Target, a chemotaxis protein from Pseudoalteromonas (possibly one domain of it): MNEIDSFCFRQESERLMKLCMAQMQLSLQQSDKEVEKLTSSFQELANICPQLETTIKQLNLTEHIEIDALHEKMRQQVNQSIVAFQFYDRLSQQLNHVINNLELLSQLTQDNTNLADESKWLELRTHVLKSYSMESEHLIFQAIMAGKDVPEAIQLQQTSSQPNDDIELF

Starting minibinder: MKREALRRVRRILRKLRIIDRAFEKLIRRFKGDEEVAKGYKEAQKSSRALLRLMKRIERKLEAL

Here is the predicted structure of the unmutated complex.
Amino acid sequence: MNEIDSFCFRQESERLMKLCMAQMQLSLQQSDKEVEKLTSSFQELANICPQLETTIKQLNLTEHIEIDALHEKMRQQVNQSIVAFQFYDRLSQQLNHVINNLELLSQLTQDNTNLADESKWLELRTHVLKSYSMESEHLIFQAIMAGKDVPEAIQLQQTSSQPNDDIELF
Amino acid sequence: MKREALRRVRRILRKLRIIDRAFEKLIRRFKGDEEVAKGYKEAQKSSRALLRLMKRIERKLEAL
Repeated sequence: MNEIDSFCFRQESERLMKLCMAQMQLSLQQSDKEVEKLTSSFQELANICPQLETTIKQLNLTEHIEIDALHEKMRQQVNQSIVAFQFYDRLSQQLNHVINNLELLSQLTQDNTNLADESKWLELRTHVLKSYSMESEHLIFQAIMAGKDVPEAIQLQQTSSQPNDDIELF
Repeated sequence: MKREALRRVRRILRKLRIIDRAFEKLIRRFKGDEEVAKGYKEAQKSSRALLRLMKRIERKLEAL
């Protein structure tokens, strides 16, 4: 059967939504792997470097002095990497919320009886709101539900955002 | 002592190469977010400084 003979806007929209969700999930999985590699490798370096410093000092090599200075720099780098992980972690959380919302929308739109059912759309809105854990997500949700367009909602979030989100550091 | 130190240096070198590749992938993925990409770039710069020090230590240990 030729796909041109079976065109359906609803079906093509579903396929595109699923493709977008899959592409976002692949991106998140790949990024998670790289962040895990960083965390594991920096923890191993923090364990090995003091041992190497001791051995180099016992061998009367002056590089033990540079190891000590670099060990402290490594502590700072591990801290920077943890901050980068936390920014990445926040982004991943936001993208996962988008993926879940797209999945719920795809499920809702598969059945024509749902499309006109106001209670089903209210359930979706309630679920979406309950899943949000970030203030920025709540601000954008409220703006969009009040009828603002996307650029306006983002602008409102940016003007009301304060750098008071505390990410714990070493 | 020399053999053990060389093993540790080579283990650190292997980890630093893994770290550098991870940073390159993350920097490339976040090209559109200057703040995130900058953080990974600064961390990569420091990681490469440590890699150069480890290579120097390796050469000195091999000369012993």

Every structure and outcome here comes from a computer prediction rather than a measurement.

## Design 1: position 43

Does p.Ala43Asn make the binder bind the target better? No, predicted binding stays about the same. Ala43, on the binder's second helix, only grazes target Gln77 and Ser81. Asparagine adds an amide that hydrogen-bonds to Ser81, but such a bond may do little more than replace one with water. The starting design remains the incumbent, the best so far.

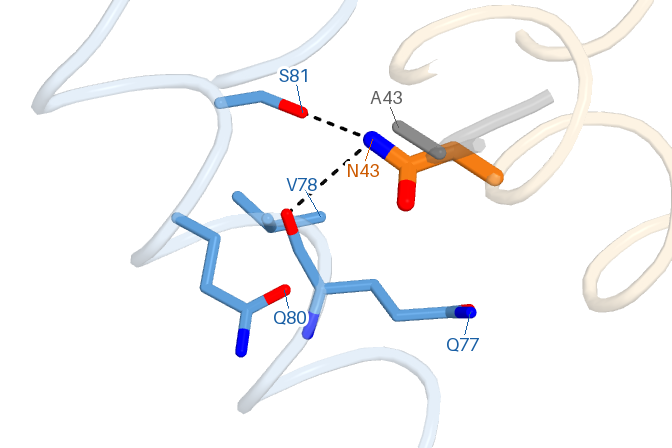
The site of p.Ala43Asn near target Gln77 and Ser81, with the old side chain gray, the new one orange and target residues blue. Dashes in these pictures mark polar contacts in a single prediction; only those that persist from model to model count as bonds in the text.

## Design 2: positions 8, 16, 29 and 61

True or false: p.Arg8Thr + p.Leu16Phe + p.Arg29Phe + p.Leu61Met makes the binder weaker. True, it is predicted to be weaker. In the incumbent, Arg8 lies against target Ile48, Gln51 and Leu52 and hydrogen-bonds to Gln51 and Thr55, while Arg29 bonds to target Ser27 and Ser31. Threonine is much shorter than arginine, and phenylalanine cannot make those bonds. The variant has no reliable modelled placement, so any of the four mutations could be responsible.

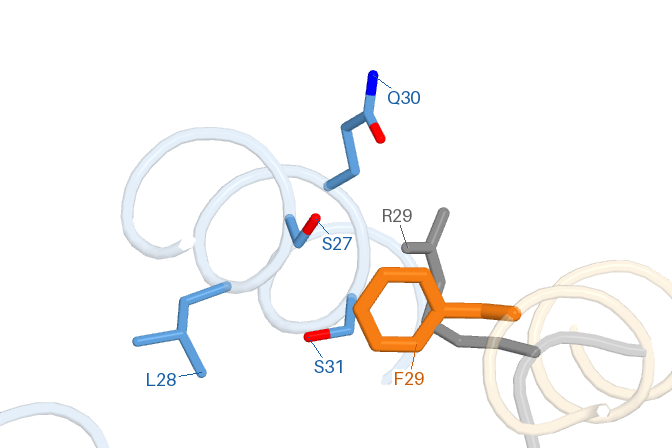
The site of p.Arg29Phe, with target Ser27, Gln30 and Ser31.

## Design 3: position 30

Suppose someone swaps in p.Phe30Glu. Would that be an upgrade for binding? No, it is a large predicted downgrade. Phe30, on the binder's first helix, rests against target Tyr88. With glutamate there, the binder finds no convincing position on the target. Replacing an aromatic ring with a charge probably removes an important hydrophobic contact.

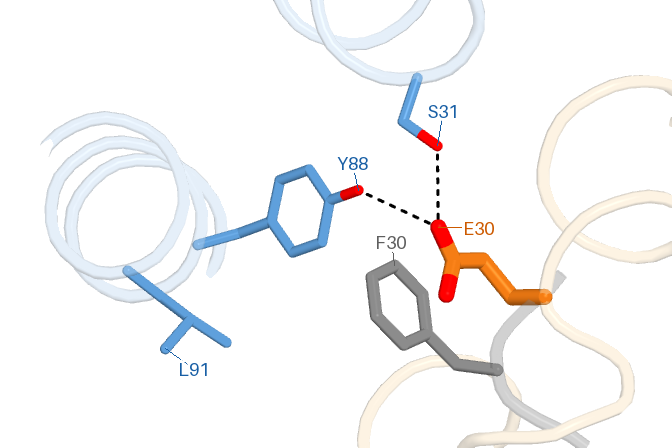
The site of p.Phe30Glu, with target Ser31, Tyr88 and Leu91.

## Design 4: position 23

Could p.Phe23Leu weaken the interaction with the target? Unlikely; it is predicted to strengthen it. Binder Phe23, on the first helix, touches target Leu38 and Phe42, whereas leucine keeps only Leu38. The contacts alone do not explain the gain, though a smaller hydrophobic side chain may let the helix settle more comfortably. This design becomes the incumbent.

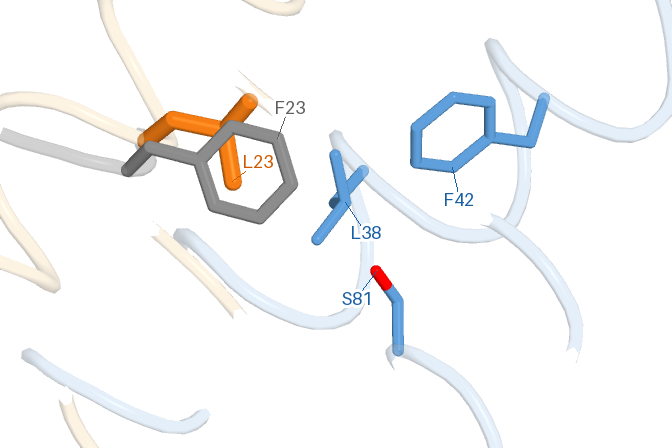
The site of p.Phe23Leu, with target Leu38, Phe42 and Ser81.

## Design 5: position 40

Does p.Tyr40Phe improve binding? No, computed binding is much as before. Tyr40, on the binder's second helix, brushes target Val35, Leu38 and Phe85. Phenylalanine lacks the hydroxyl and sits against Ser81 and Phe85, while binder Arg29 gains a hydrogen bond to the backbone of target Ser27. Either ring seems acceptable, and Tyr40 stays.

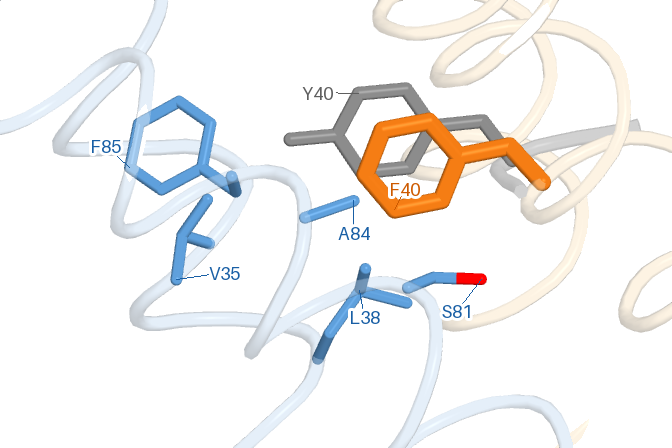
The site of p.Tyr40Phe, with target Leu38, Ser81 and Phe85.

## Design 6: positions 5, 8, 19 and 46

True or false: p.Ala5Glu + p.Arg8Leu + p.Ile19Asn + p.Ser46His weakens the binder. True, it becomes far weaker in the prediction, with no dependable bound arrangement. In the incumbent, Ile19 nestles among target Leu38, Ser41, Phe42 and Leu45, a mostly oily patch that should suit asparagine poorly. Leucine also cannot make Arg8's hydrogen bonds, and larger side chains replace Ala5 by target Thr55 and Ser46 by target Met74. These effects cannot be separated.

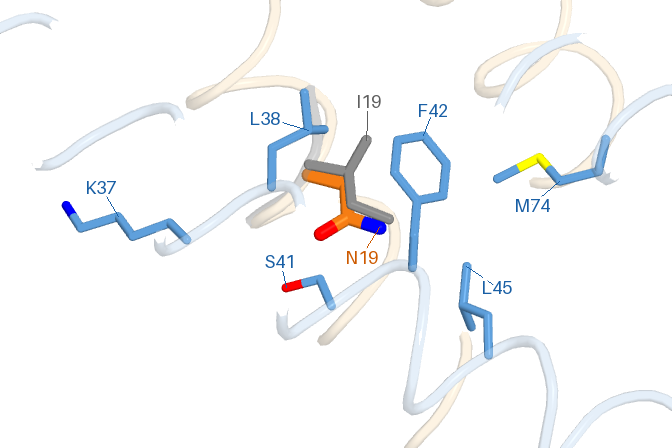
The site of p.Ile19Asn, overlaid on the incumbent's pose, with target Leu38, Ser41, Phe42 and Leu45.

## Design 7: positions 29, 49, 53 and 54

Would swapping in p.Arg29Leu + p.Ala49Glu + p.Leu53Met + p.Met54Tyr be an upgrade? No, it is predicted to be more of a wash. Binder Leu29 meets target Gln30 and Ser31, and binder Glu49 forms a salt bridge with target Lys73. However, Met53 keeps only Leu70 from the target patch that Leu53 covers, and Tyr54 keeps target Leu52 but loses Ile67. Binder Ile12 and Leu61 also lose contacts. Gains and losses may cancel, and the incumbent stands.

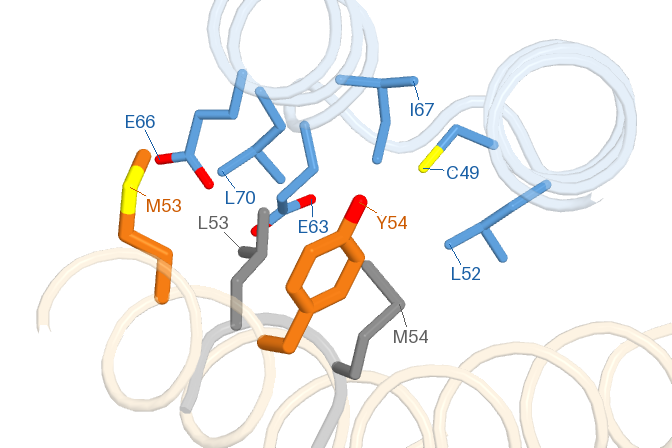
The sites of p.Leu53Met + p.Met54Tyr, with target Leu52, Glu63, Glu66, Ile67 and Leu70.

## Design 8: positions 5, 26, 53 and 56

Could p.Ala5Ser + p.Leu26Arg + p.Leu53Ile + p.Arg56Lys weaken the interaction? Yes, it is expected to weaken it greatly. The incumbent's Leu26 lies against target Glu34 and Val35, its Leu53 covers Glu63, Glu66, Ile67 and Leu70, and its Arg56 pairs with Glu63 and Glu66. Arginine at 26 puts a charge beside a hydrophobic residue, and isoleucine and lysine preserve chemistry but alter shape. Without a trustworthy modelled complex, the cause stays open.

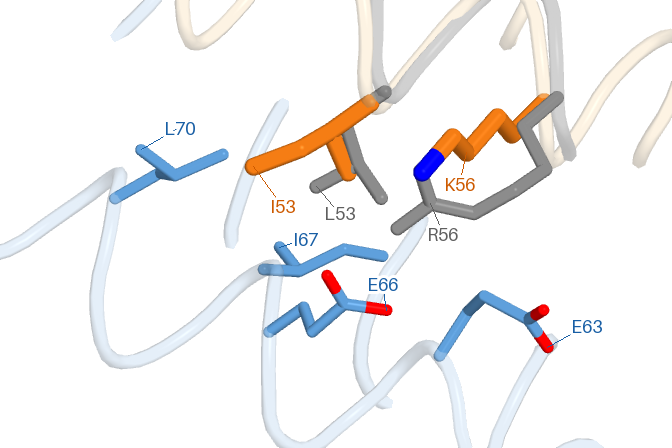
The sites of p.Leu53Ile + p.Arg56Lys, overlaid on the incumbent's pose, with target Glu63, Glu66, Ile67 and Leu70.

## Design 9: positions 15, 22, 25 and 39

Does p.Lys15Leu + p.Ala22Thr + p.Lys25Arg + p.Gly39Ala make the binder bind better? Yes, predicted binding goes up. Binder Leu15 gives up lysine's salt bridge to target Glu44 but fits against Ser41, Glu44 and Leu45. Thr22 presses on target Glu34 and Leu38, and Ala39 on target Ser81, where their smaller predecessors make little contact. Arg25 keeps the salt bridge to target Glu34, still near the like-charged Lys37. Closer packing plausibly explains the gain, though no single mutation can claim it. All four enter the incumbent.

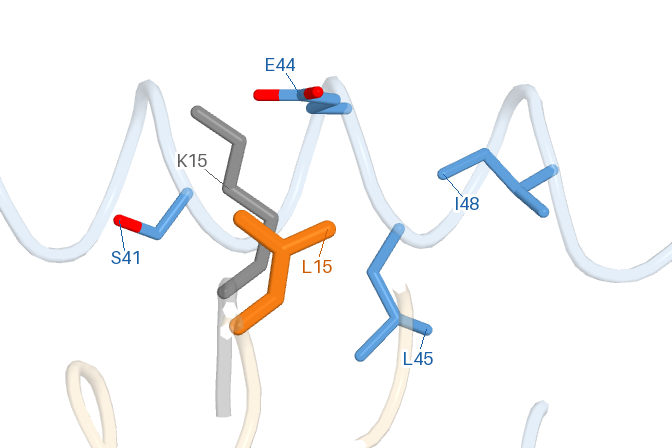
The site of p.Lys15Leu, with target Ser41, Glu44, Leu45 and Ile48.

## Design 10: position 1

True or false: p.Met1Leu makes the binder weaker. False; its predicted binding barely shifts. Met1, in the loop that begins the binder, touches target Gln58 and Leu59. Leucine keeps both and adds Thr55, but a similar hydrophobic residue at a chain end apparently changes little. Met1 is retained.

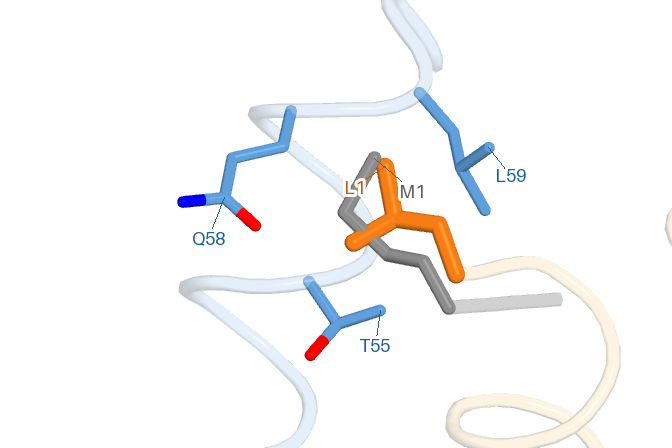
The site of p.Met1Leu, with target Thr55, Gln58 and Leu59.

## Design 11: position 42

Suppose p.Glu42Asp goes in. Is that an upgrade? No, the prediction is essentially level. Glu42, on the binder's second helix, hardly reaches target Gln77, and the same is true of aspartate. Shortening a peripheral side chain while keeping its charge seems unimportant, so the incumbent is unchanged.

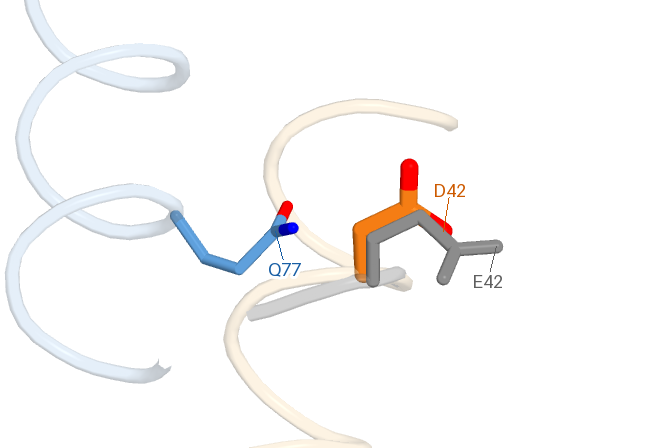
The site of p.Glu42Asp, with target Gln77.

## Design 12: positions 12, 15, 56 and 60

Could p.Ile12Trp + p.Leu15Phe + p.Arg56Gly + p.Lys60Glu weaken the interaction? Yes, it likely weakens it severely. The binder adopts a different modelled pose: Trp12 and Phe15 leave the patch around target Leu45 for one around Ser92 and Leu95. Gly56 and Glu60 lose the salt bridges to target Glu66 and Glu63. The large rings may not fit the original site, and a negative charge at 60 would be expected to repel Glu63, but neither effect is isolated.

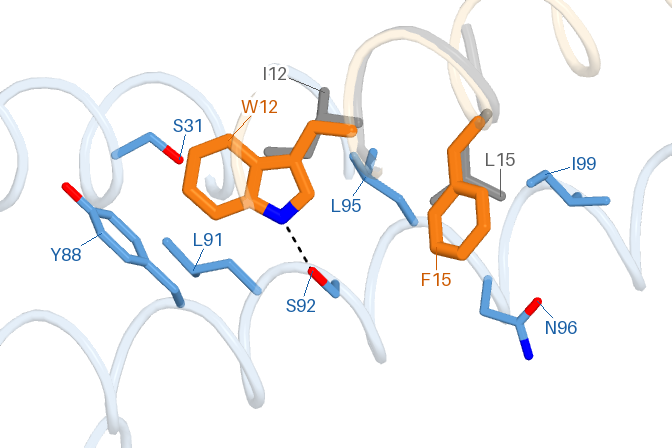
The sites of p.Ile12Trp + p.Leu15Phe, with the incumbent overlaid on the new pose, near target Tyr88, Ser92, Leu95 and Ile99.

## Design 13: positions 8, 15, 23 and 53

Does p.Arg8Lys + p.Leu15Lys + p.Leu23Phe + p.Leu53Phe improve binding? No, it is predicted to bind far worse. Binder Lys8 keeps arginine's packing but loses the hydrogen bonds to target Gln51 and Thr55. Lys15 regains the salt bridge to target Glu44 while losing Ser41, and the phenylalanines reach no new partners. Binder Phe30, Ala39 and Ala43 each lose a contact. Undoing the helpful p.Phe23Leu may contribute, but its share is unknown.

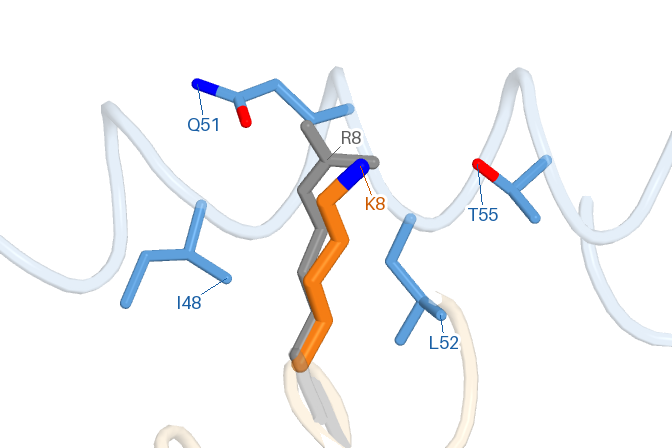
The site of p.Arg8Lys, with target Ile48, Gln51, Leu52 and Thr55.

## Design 14: position 36

True or false: p.Val36His weakens the binder. False, it is predicted to become stronger. Val36, on the binder's second helix, touches target Tyr88; histidine reaches both Tyr88 and Ala84. The backbone of binder Ala39 also gains a hydrogen bond to target Ser81. The broader, flat ring may seat this region better, outweighing contacts lost to target Thr55 and Cys49 farther away. His36 joins the incumbent.

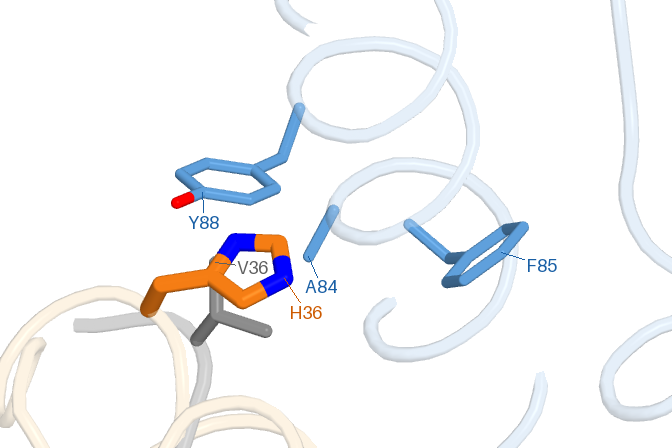
The site of p.Val36His, with target Ala84, Phe85 and Tyr88.

## Design 15: position 1 again

Would p.Met1Leu be an upgrade on this new background? No, it is another predicted wash. Binder Met1 now lies against target Thr55, Gln58 and Leu59, while leucine only skims Thr55 and Leu59. Leucine thus has little effect whether it adds contact or loses it, suggesting that the fit at this tip matters little. Met1 stays.

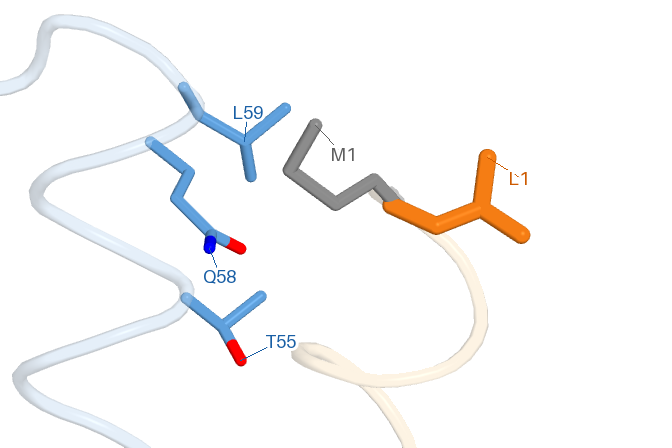
The site of p.Met1Leu, with target Thr55, Gln58 and Leu59.

## Design 16: position 42 again

Could p.Glu42Gln weaken the interaction? Unlikely; it should stay similar by prediction. Glutamine removes the charge and makes only glancing contact with target Gln77 and Gln80. Binder Ala5 and Ile12 regain contacts with target Thr55 and Cys49, without clear benefit. Neither length nor charge seems important among the residues tried here, and Glu42 remains.

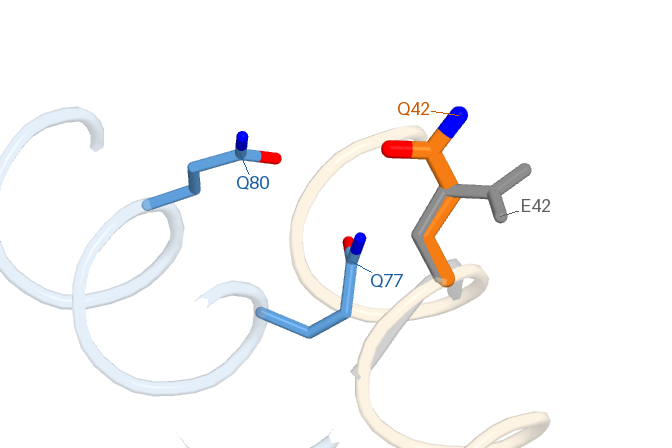
The site of p.Glu42Gln, with target Gln77 and Gln80.

## Design 17: positions 8, 36, 47 and 53

Does p.Arg8Lys + p.His36Val + p.Ser47Ala + p.Leu53Phe make the binder bind better? No, modelled binding falls sharply, and the pose shifts. Binder Lys8 lacks the hydrogen bond to target Gln51, and Val36 trades target Ala84 and Tyr88 for Phe87. Ala47 leaves target Met74, its backbone bonding to Gln77. Phe53 slides from target Glu63 and Ile67 toward Ala69 and Lys73. Its bulk may displace the helix, but the loss of His36 is also a suspect.

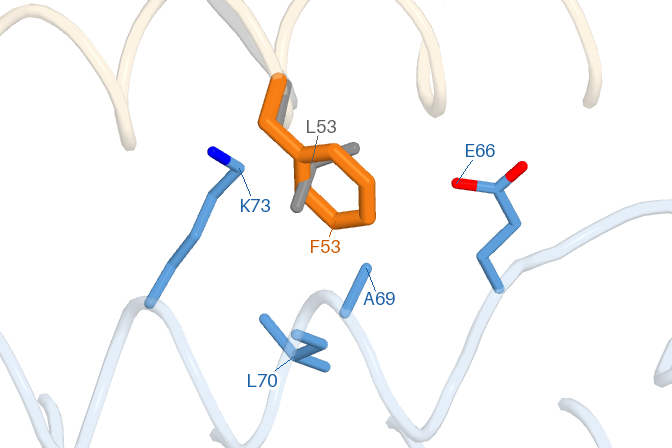
The site of p.Leu53Phe, with the incumbent overlaid on the new pose, near target Glu66, Ala69, Leu70 and Lys73.

## Design 18: positions 9, 15, 56 and 60

True or false: p.Val9Thr + p.Leu15Val + p.Arg56Gln + p.Lys60Arg makes the binder weaker. True, it is predicted to be much weaker. The more polar Thr9 scarcely contacts target Leu52, on which valine rests. Gln56 replaces salt bridges to target Glu63 and Glu66 with a hydrogen bond to Glu63. Binder Val15 keeps leucine's partners, and Arg60 still pairs with Glu63. The changes at 9 and 56 look the likeliest causes, though neither is tested alone.

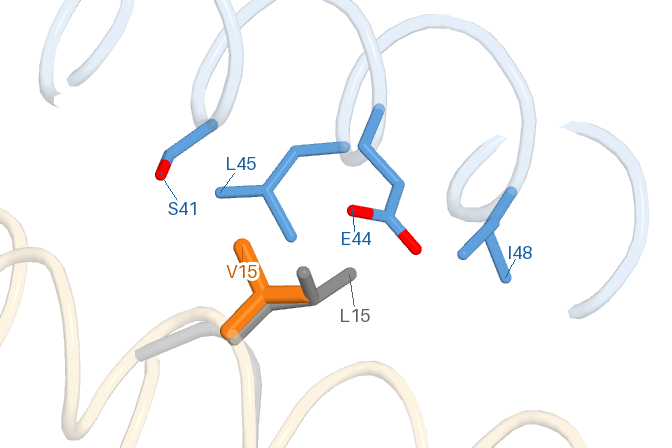
The site of p.Leu15Val, with target Ser41, Glu44, Leu45 and Ile48.

## What the predictions favor

Design 14 is the overall best, with a confidently modelled interface and far better predicted binding than the start. It carries p.Lys15Leu + p.Ala22Thr + p.Phe23Leu + p.Lys25Arg + p.Val36His + p.Gly39Ala.

Final sequence: MKREALRRVRRILRLLRIIDRTLERLIRRFKGDEEHAKAYKEAQKSSRALLRLMKRIERKLEAL

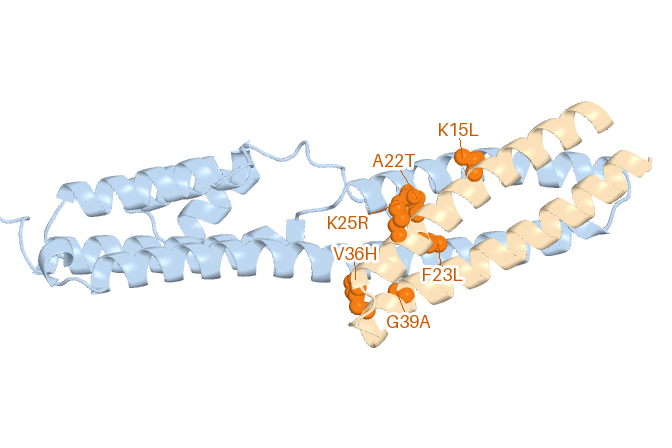
The whole final complex, with the target pale blue, the binder pale orange and side chains that differ from the start as orange spheres.

The predictions favor medium-sized hydrophobic side chains along the target's stripe of Leu38, Phe42, Leu45, Ile48 and Leu52, supplied by binder Val9, Ile12, Leu15, Ile19 and Leu23. On the second helix, Leu53 and Ile57 cover target Ile67, with Leu53 also reaching Leu70. Near target Tyr88, they favor rings: phenylalanine at 30 and histidine at 36. Single mutations support the choices at 23, 30 and 36; the others rest on combined changes or modelled contacts.

Positive binder residues meet the target's acids: Arg11 with Glu44, Arg25 with Glu34, Arg29 with Asp32 and Asp89, and Arg56 and Lys60 with the Glu63 and Glu66 patch. Binder Arg8 both packs and hydrogen-bonds at target Gln51. Positions 1, 40, 42 and 43 tolerate the modest changes tried.

The predictions argue most directly against glutamate at 30 and phenylalanine at 23. Less certainly, they discourage polar residues at 9 and 19, bulky rings at 12, 15 and 53, and replacing Arg8 or Arg56, since these changes appear only in combinations that fare worse.